Scientist: The target is a YebG family protein from Gammaproteobacteria.

Target sequence: MAVEIKYIVVREGQEKMAFTSKKDADAYDKMLDMAEVLSTWLQQSPPEMDDDKREMLALWMAENKDTLASIIKNGKLPSASNSEAPLTENVSDHPARKKKDAA

Starting minibinder: SEYYIVIKLPKNKEAKEVVLELMRRKLRENPGITIEELVEDKEFQELMKQFEGDEFEIRVPAEGGNLRKFIEVYEKAQ

In silico complex, binder last:
């Protein structure tokens, strides 16, 4: 029988997740800490949310903290490195300026 | 830290004593050996292949846990 290490993250006596990598366990542990802080902060938000929805949102924000930080810092969504070509919205066929300089 | 290092080790009394003796020897030969280094040790892995049967899950906190503490926990496991 080969022996392998598991790293188990525990919260309030409950096993939340197991990993084979210490780095991954530590990252998950820290993400859960972030989610707990966000959940507490979200209790002050104007929309009422039941506990389940608030916890789901807090977890999602913690999982995406880098995106959230970028939005806060830059005021816009980060560019995905995909070809999310913007659909040209067919908002209007307004006469865009006609180009300029043919020459 | 709120996460643990966990290894499954043999429950059988004879197997347990053999494993404990190997762990103690590795600790004597290298007092700074980590649990991760022990698990990667070829002699340890070959020994563990010899055992089948029920196992204990032996746990130590990832922060501050070391092989000496791991041995103490395993030695007292029931």
């Amino acid at each position: 029988m080969a022996v392998e290490i598991k790293y188990i993250v525990v919260r309030e006596g409950q096993e939340k997740m197991a990993f084979t990598s210490k780095k991954d366990a530590d990252a998950y542990d820290k993400m859960l800490d972030m989610a707990e802080v966000l959940s507490t902060w979200l209790q002050q938000s104007p929309p009422e949310m039941d506990d389940d929805k608030r916890e789901m949102l807090a977890l999602w924000m913690a999982e995406n903290k880098d995106t959230l930080a970028s939005i806060i810092k830059n005021g816009k969504l980060p560019s995905a490195s995909n070809s999310e070509a913007p659909l040209t919205e067919n908002v209007s066929d307004h006469p865009a300026r006609k180009k300029k300089d043919a020459a | 830290s709120e996460y643990y290092i966990v290894i499954k080790l043999p429950k059988n009394k004879e197997a347990k004593e053999v494993v404990l003796e190997l762990m103690r020897r590795k600790l004597r030969e290298n007092p700074g050996i980590t649990i991760e280094e022990l698990v990667e040790d070829k002699e340890f892995q070959e020994l563990m292949k010899q055992f089948e049967g029920d196992e204990f899950e032996i746990r130590v906190p990832a922060e501050g846990g070391n092989l000496r503490k791991f041995i103490e926990v395993y030695e007292k496991a029931q």

Colleague: All structures and effects on binding described here are computed predictions, not laboratory measurements.

Scientist: What does K8→A do? This lysine, in the binder's first strand, only grazes target V3.

Colleague: It is computed to be neutral. Alanine makes no lasting contact, and binder Q45 loses its hydrogen bond to the backbone of target V3, so neither interaction seems essential. The starting design remains the running best.

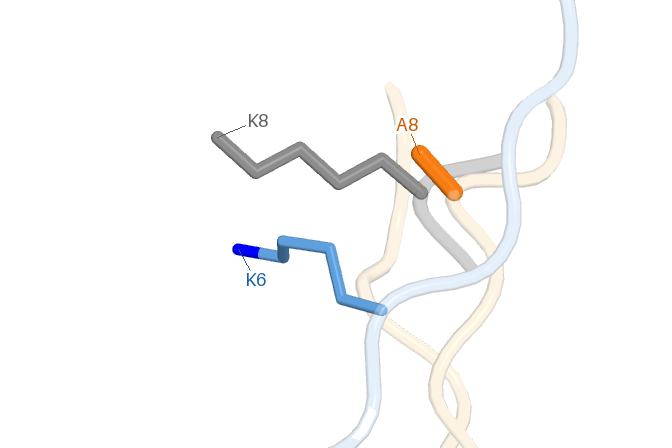
K8→A near target K6, with the old side chain in gray, the new one in orange and the target in blue. Here and below, any dashes link polar atoms that lie close in one sampled model; the text goes by what most predictions agree on, which may be fewer bonds.

Scientist: And E55→D, in the binder's second strand, where glutamate has no stable target contact?

Colleague: The computed effect is negligible, so it is not kept. Aspartate and binder P10 now touch target M1, and binder F51 forms a backbone hydrogen bond with it, while the Q45 bond goes. These contacts around the target's N-terminus apparently bring no net gain.

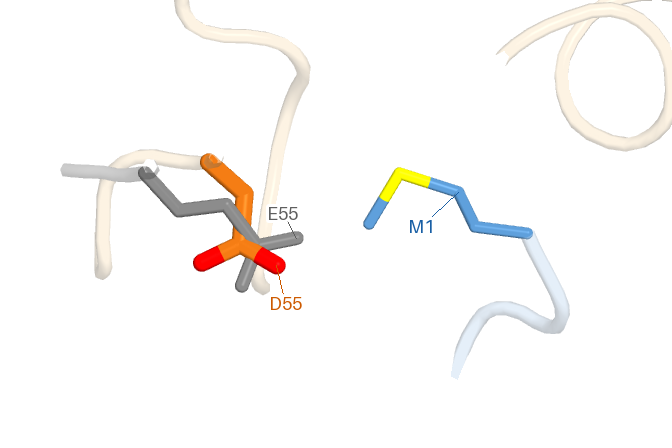
E55→D beside target M1.

Scientist: Binder E36, in the second helix, rests against target I5 and hydrogen-bonds to target Y7. What about E36→K?

Colleague: That is computed to be strongly unfavorable and is discarded. The binder can no longer be placed reliably, so there are no new contacts to describe. Lysine reverses the charge and cannot accept a hydrogen bond from the tyrosine hydroxyl, which may explain the loss.

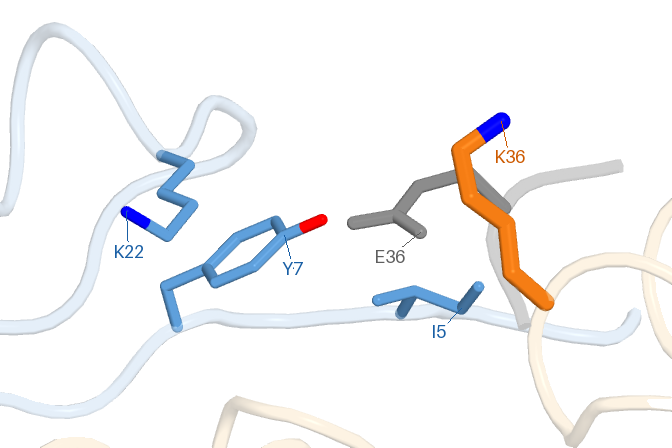
E36→K with target I5, Y7 and K22.

Scientist: Binder E2, just before the first strand, makes a backbone hydrogen bond with target V10. How does E2→L fare?

Colleague: This variant is also dropped, being computed to be highly unfavorable. Its position on the target becomes uncertain. Leucine could in principle make the same backbone bond, so the original contact doesn't explain the result.

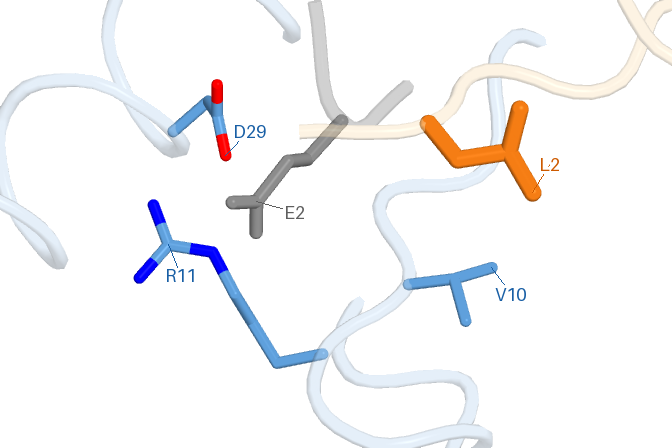
E2→L with target V10, R11 and D29.

Scientist: What if that glutamate, with its bond to target V10, becomes aromatic through E2→Y?

Colleague: Predicted binding hardly changes, and glutamate stays. Tyrosine preserves the backbone bond, while binder Y3 trades contact with target D29 for a hydrogen bond to target D26. So neither bulk nor loss of charge alone seems to explain the leucine result.

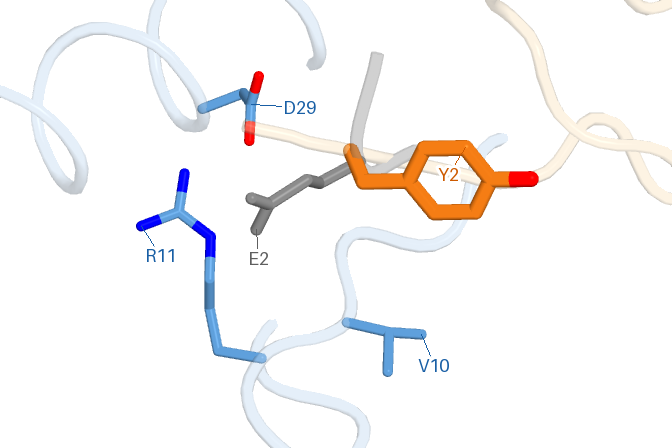
E2→Y with target V10, R11 and D29.

Scientist: And E2→T, replacing the same V10-bonded glutamate?

Colleague: It is computed to be favorable and becomes the running best. Threonine only brushes target I8, V9, V10, R11 and D29, which leaves the cause unclear. Its branched shape may suit the start of a strand. Like glutamate and tyrosine, but unlike leucine, it also offers a polar group near the charged R11 and D29.

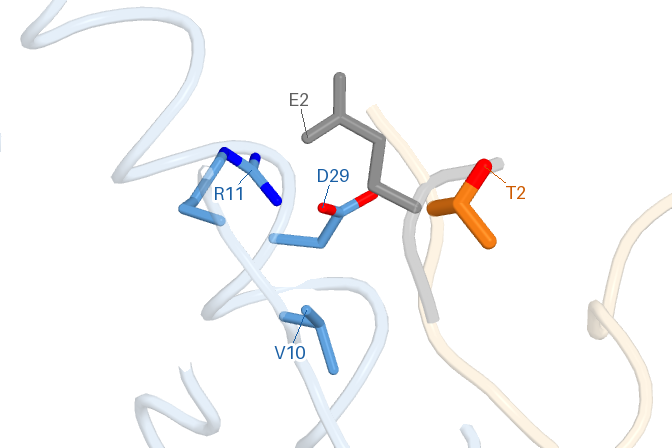
E2→T with target V10, R11 and D29.

Scientist: Binder M48, in the third helix, lies against target V3. What happens with M48→I?

Colleague: The mutation is computed to be unfavorable, so methionine stays. Isoleucine touches both target M1 and V3, and binder P10 and F51 also reach M1, though the Q45 bond disappears. Added contacts need not help: a stiff, beta-branched side chain may fit this helix less well than flexible methionine.

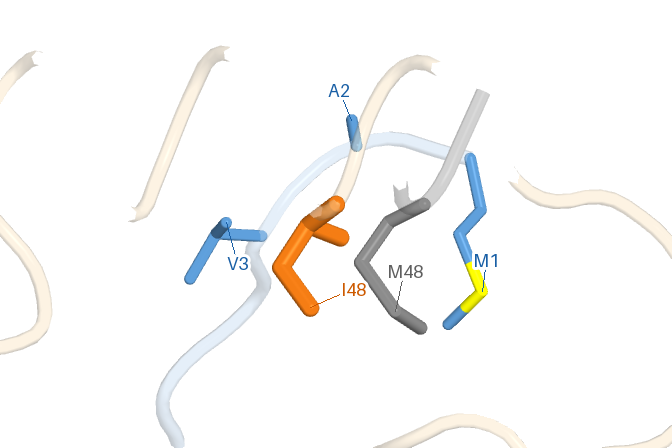
M48→I with target M1, A2 and V3.

Scientist: Binder Y4, in the first strand, pairs its backbone with target I8 and leans on target V10. Does Y4→F matter?

Colleague: It is computed to be neutral and is not adopted. Phenylalanine preserves both interactions, suggesting that the ring and backbone do the work and the hydroxyl is dispensable.

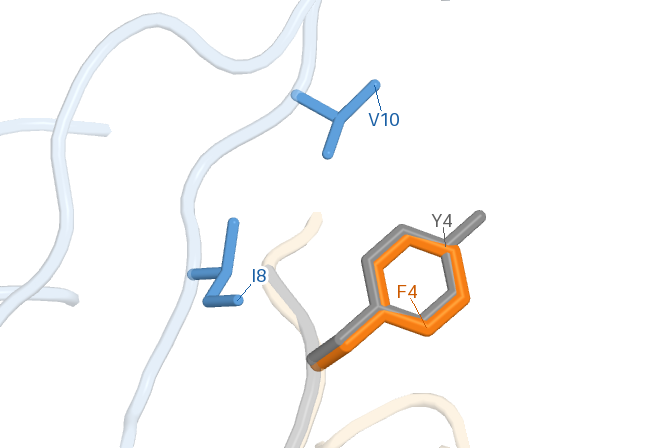
Y4→F with target I8 and V10.

Scientist: Its neighbor Y3 touches Y7 and V9 on the target's strand, and K22, A25, D26 and D29 on its helix. What about Y3→I?

Colleague: Computed to be favorable, it joins T2 in the running best. Isoleucine keeps target Y7, A25, D26 and D29 but gives up V9 and K22. Binder Y4 now nestles against target I8, binder P10 and M48 gain contacts with target M1, and the Q45 bond is lost. A compact, strand-favoring side chain may let the paired strands settle together better.

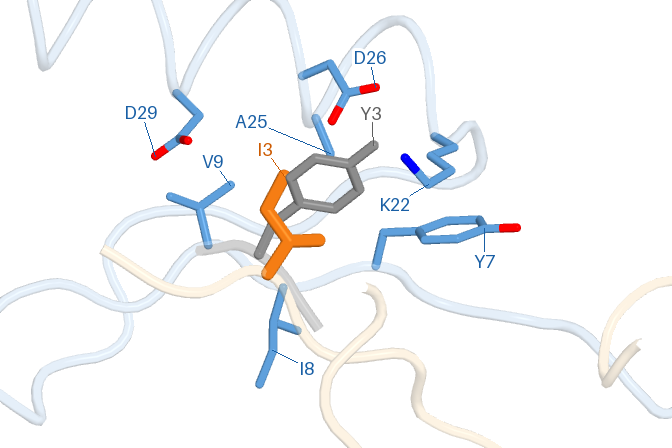
Y3→I with target Y7, V9, K22, A25, D26 and D29.

Scientist: Further along that strand, binder V6 pairs its backbone with target K6 and touches both K6 and I8. What does V6→R do?

Colleague: The computed outcome is about level, so valine remains. Arginine keeps those contacts and adds a salt bridge to target E15, but binder E57 loses its bridge to target K6. Along with shifts near the target's N-terminus, these gains and losses may cancel.

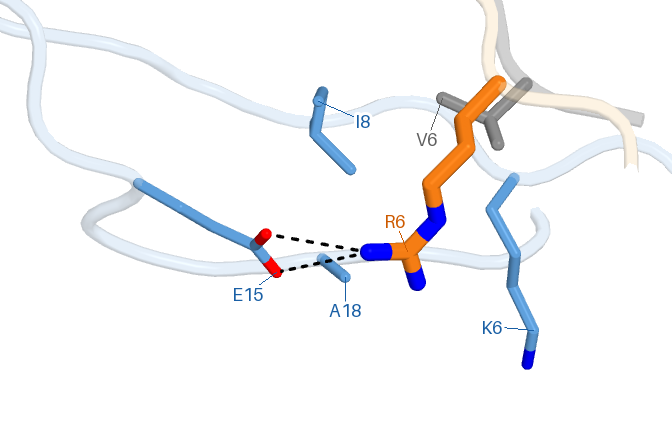
V6→R with target K6, I8, E15 and A18.

Scientist: Binder F44, in the third helix, sits against target V3. How about F44→Q?

Colleague: It is computed to be very unfavorable and is set aside. Glutamine has no persistent target contact. Binder I7 also loses target I5, and the E57 salt bridge breaks, despite new contacts from binder E40 and K49. The nonpolar ring probably both covers V3 and supports the surrounding binder structure.

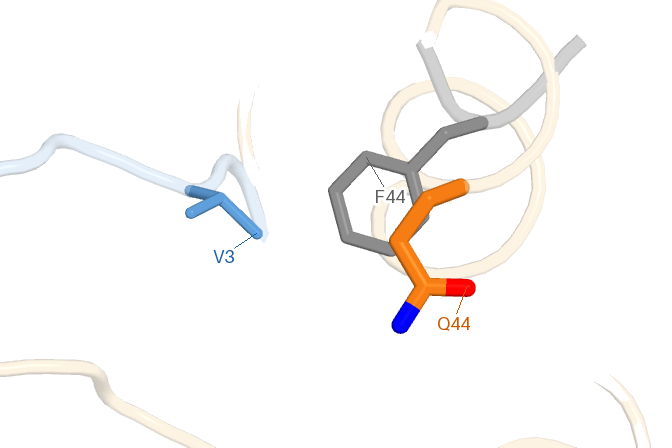
F44→Q beside target V3.

Scientist: What about N66→H, in a binder loop with no regular target contact?

Colleague: No real change is computed, and asparagine is retained. Histidine also stays clear of the target, which plausibly explains the indifference.

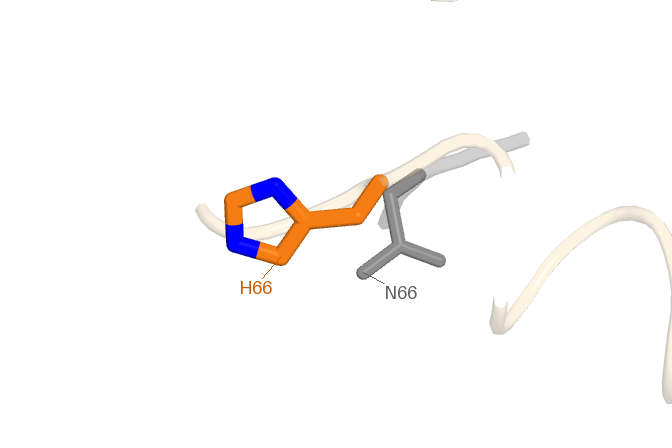
N66→H, with no target residue close enough to show.

Scientist: Binder G64, in the same loop, also lacks a stable contact. And G64→D?

Colleague: This one is computed to be favorable and enters the running best alongside T2 and I3. Aspartate doesn't engage the target either, and binder I3 loses its contact with target Y7, so the interface offers no explanation. Replacing glycine might steady the loop, but that is conjecture.

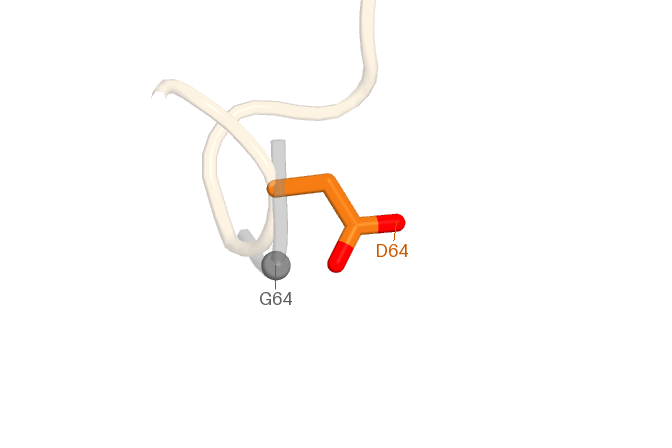
G64→D, with no target residue close enough to show.

Scientist: Binder K49, in the third helix, skims target M1. What comes of K49→R?

Colleague: The swap is computed to be neutral, so lysine stays. Arginine touches M1 just as lightly and carries the same charge, so it probably offers nothing new.

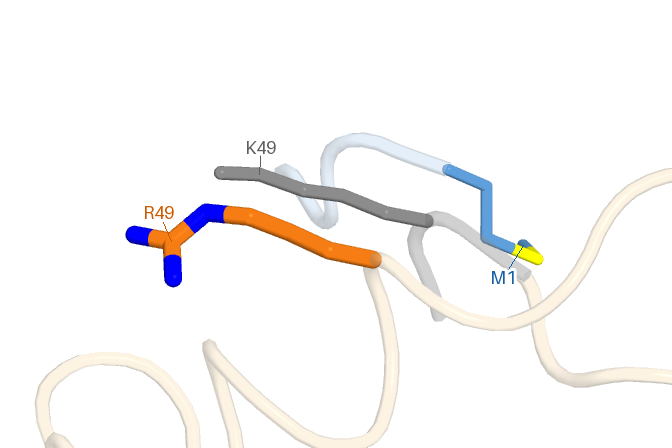
K49→R beside target M1.

Scientist: Binder R59, in the second strand, contacts target I8 and forms a salt bridge with target E15. What about R59→Q?

Colleague: Predicted binding is much the same, and the running best keeps arginine. Glutamine loses the bridge and only grazes I8. The charge pair seems to contribute little, perhaps because water competes for both partners.

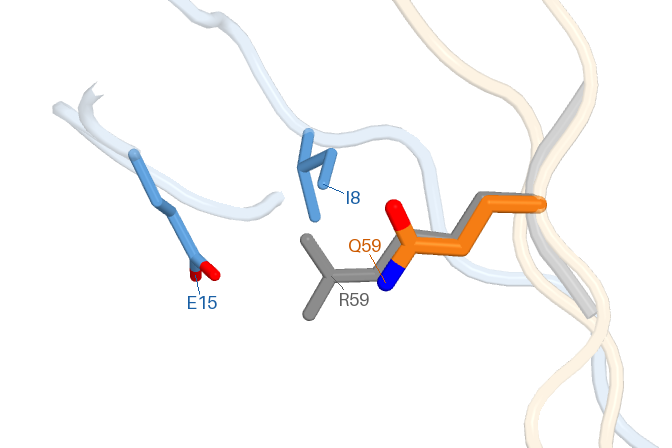
R59→Q with target I8 and E15.

Scientist: Binder I3 now rests against target A25, D26 and D29. How does I3→V compare?

Colleague: It is computed to be neutral, leaving isoleucine in place. Valine keeps A25 and D29 but loses D26, while binder I5 gains contact with target I5 and binder V39 loses it. Both side chains are compact and beta-branched, which may matter more here than reach.

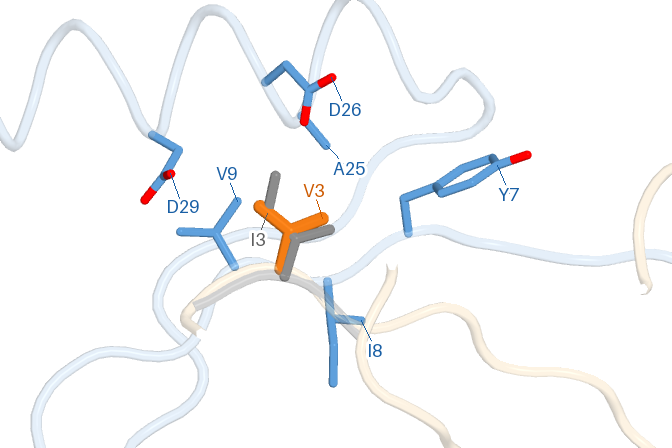
I3→V with target Y7, I8, V9, A25, D26 and D29.

Scientist: Which design is best overall?

Colleague: The one carrying E2→T + Y3→I + G64→D. It is computed to be far more favorable than the start, with a confidently predicted interface.

Final sequence: STIYIVIKLPKNKEAKEVVLELMRRKLRENPGITIEELVEDKEFQELMKQFEGDEFEIRVPAEDGNLRKFIEVYEKAQ

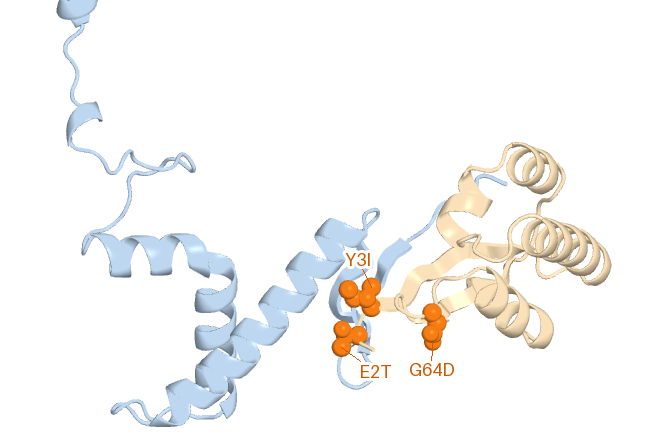
The final complex, with the target in pale blue, the binder in pale orange and the side chains that differ from the start as orange spheres.

Scientist: So what does this target want from a binder?

Colleague: The predictions favor strand pairing, with the backbones of binder positions 2, 4 and 6 bonded to target V10, I8 and K6. Threonine is preferred at position 2, where in the final design it also touches target R11 and hydrogen-bonds to D29. Position 3 favors isoleucine or valine against the target's helix, position 4 accepts tyrosine or phenylalanine, and position 6 accepts valine or arginine.

From the binder's helices, the predictions favor glutamate at 36 for target Y7, and nonpolar phenylalanine at 44 and methionine at 48 around target V3. Away from the interface, aspartate is preferred to glycine at 64. Salt bridges to target E15 and extra contacts with M1 bring no clear predicted gain by themselves. The changes to avoid are lysine at 36, leucine at 2, glutamine at 44 and, less severely, isoleucine at 48.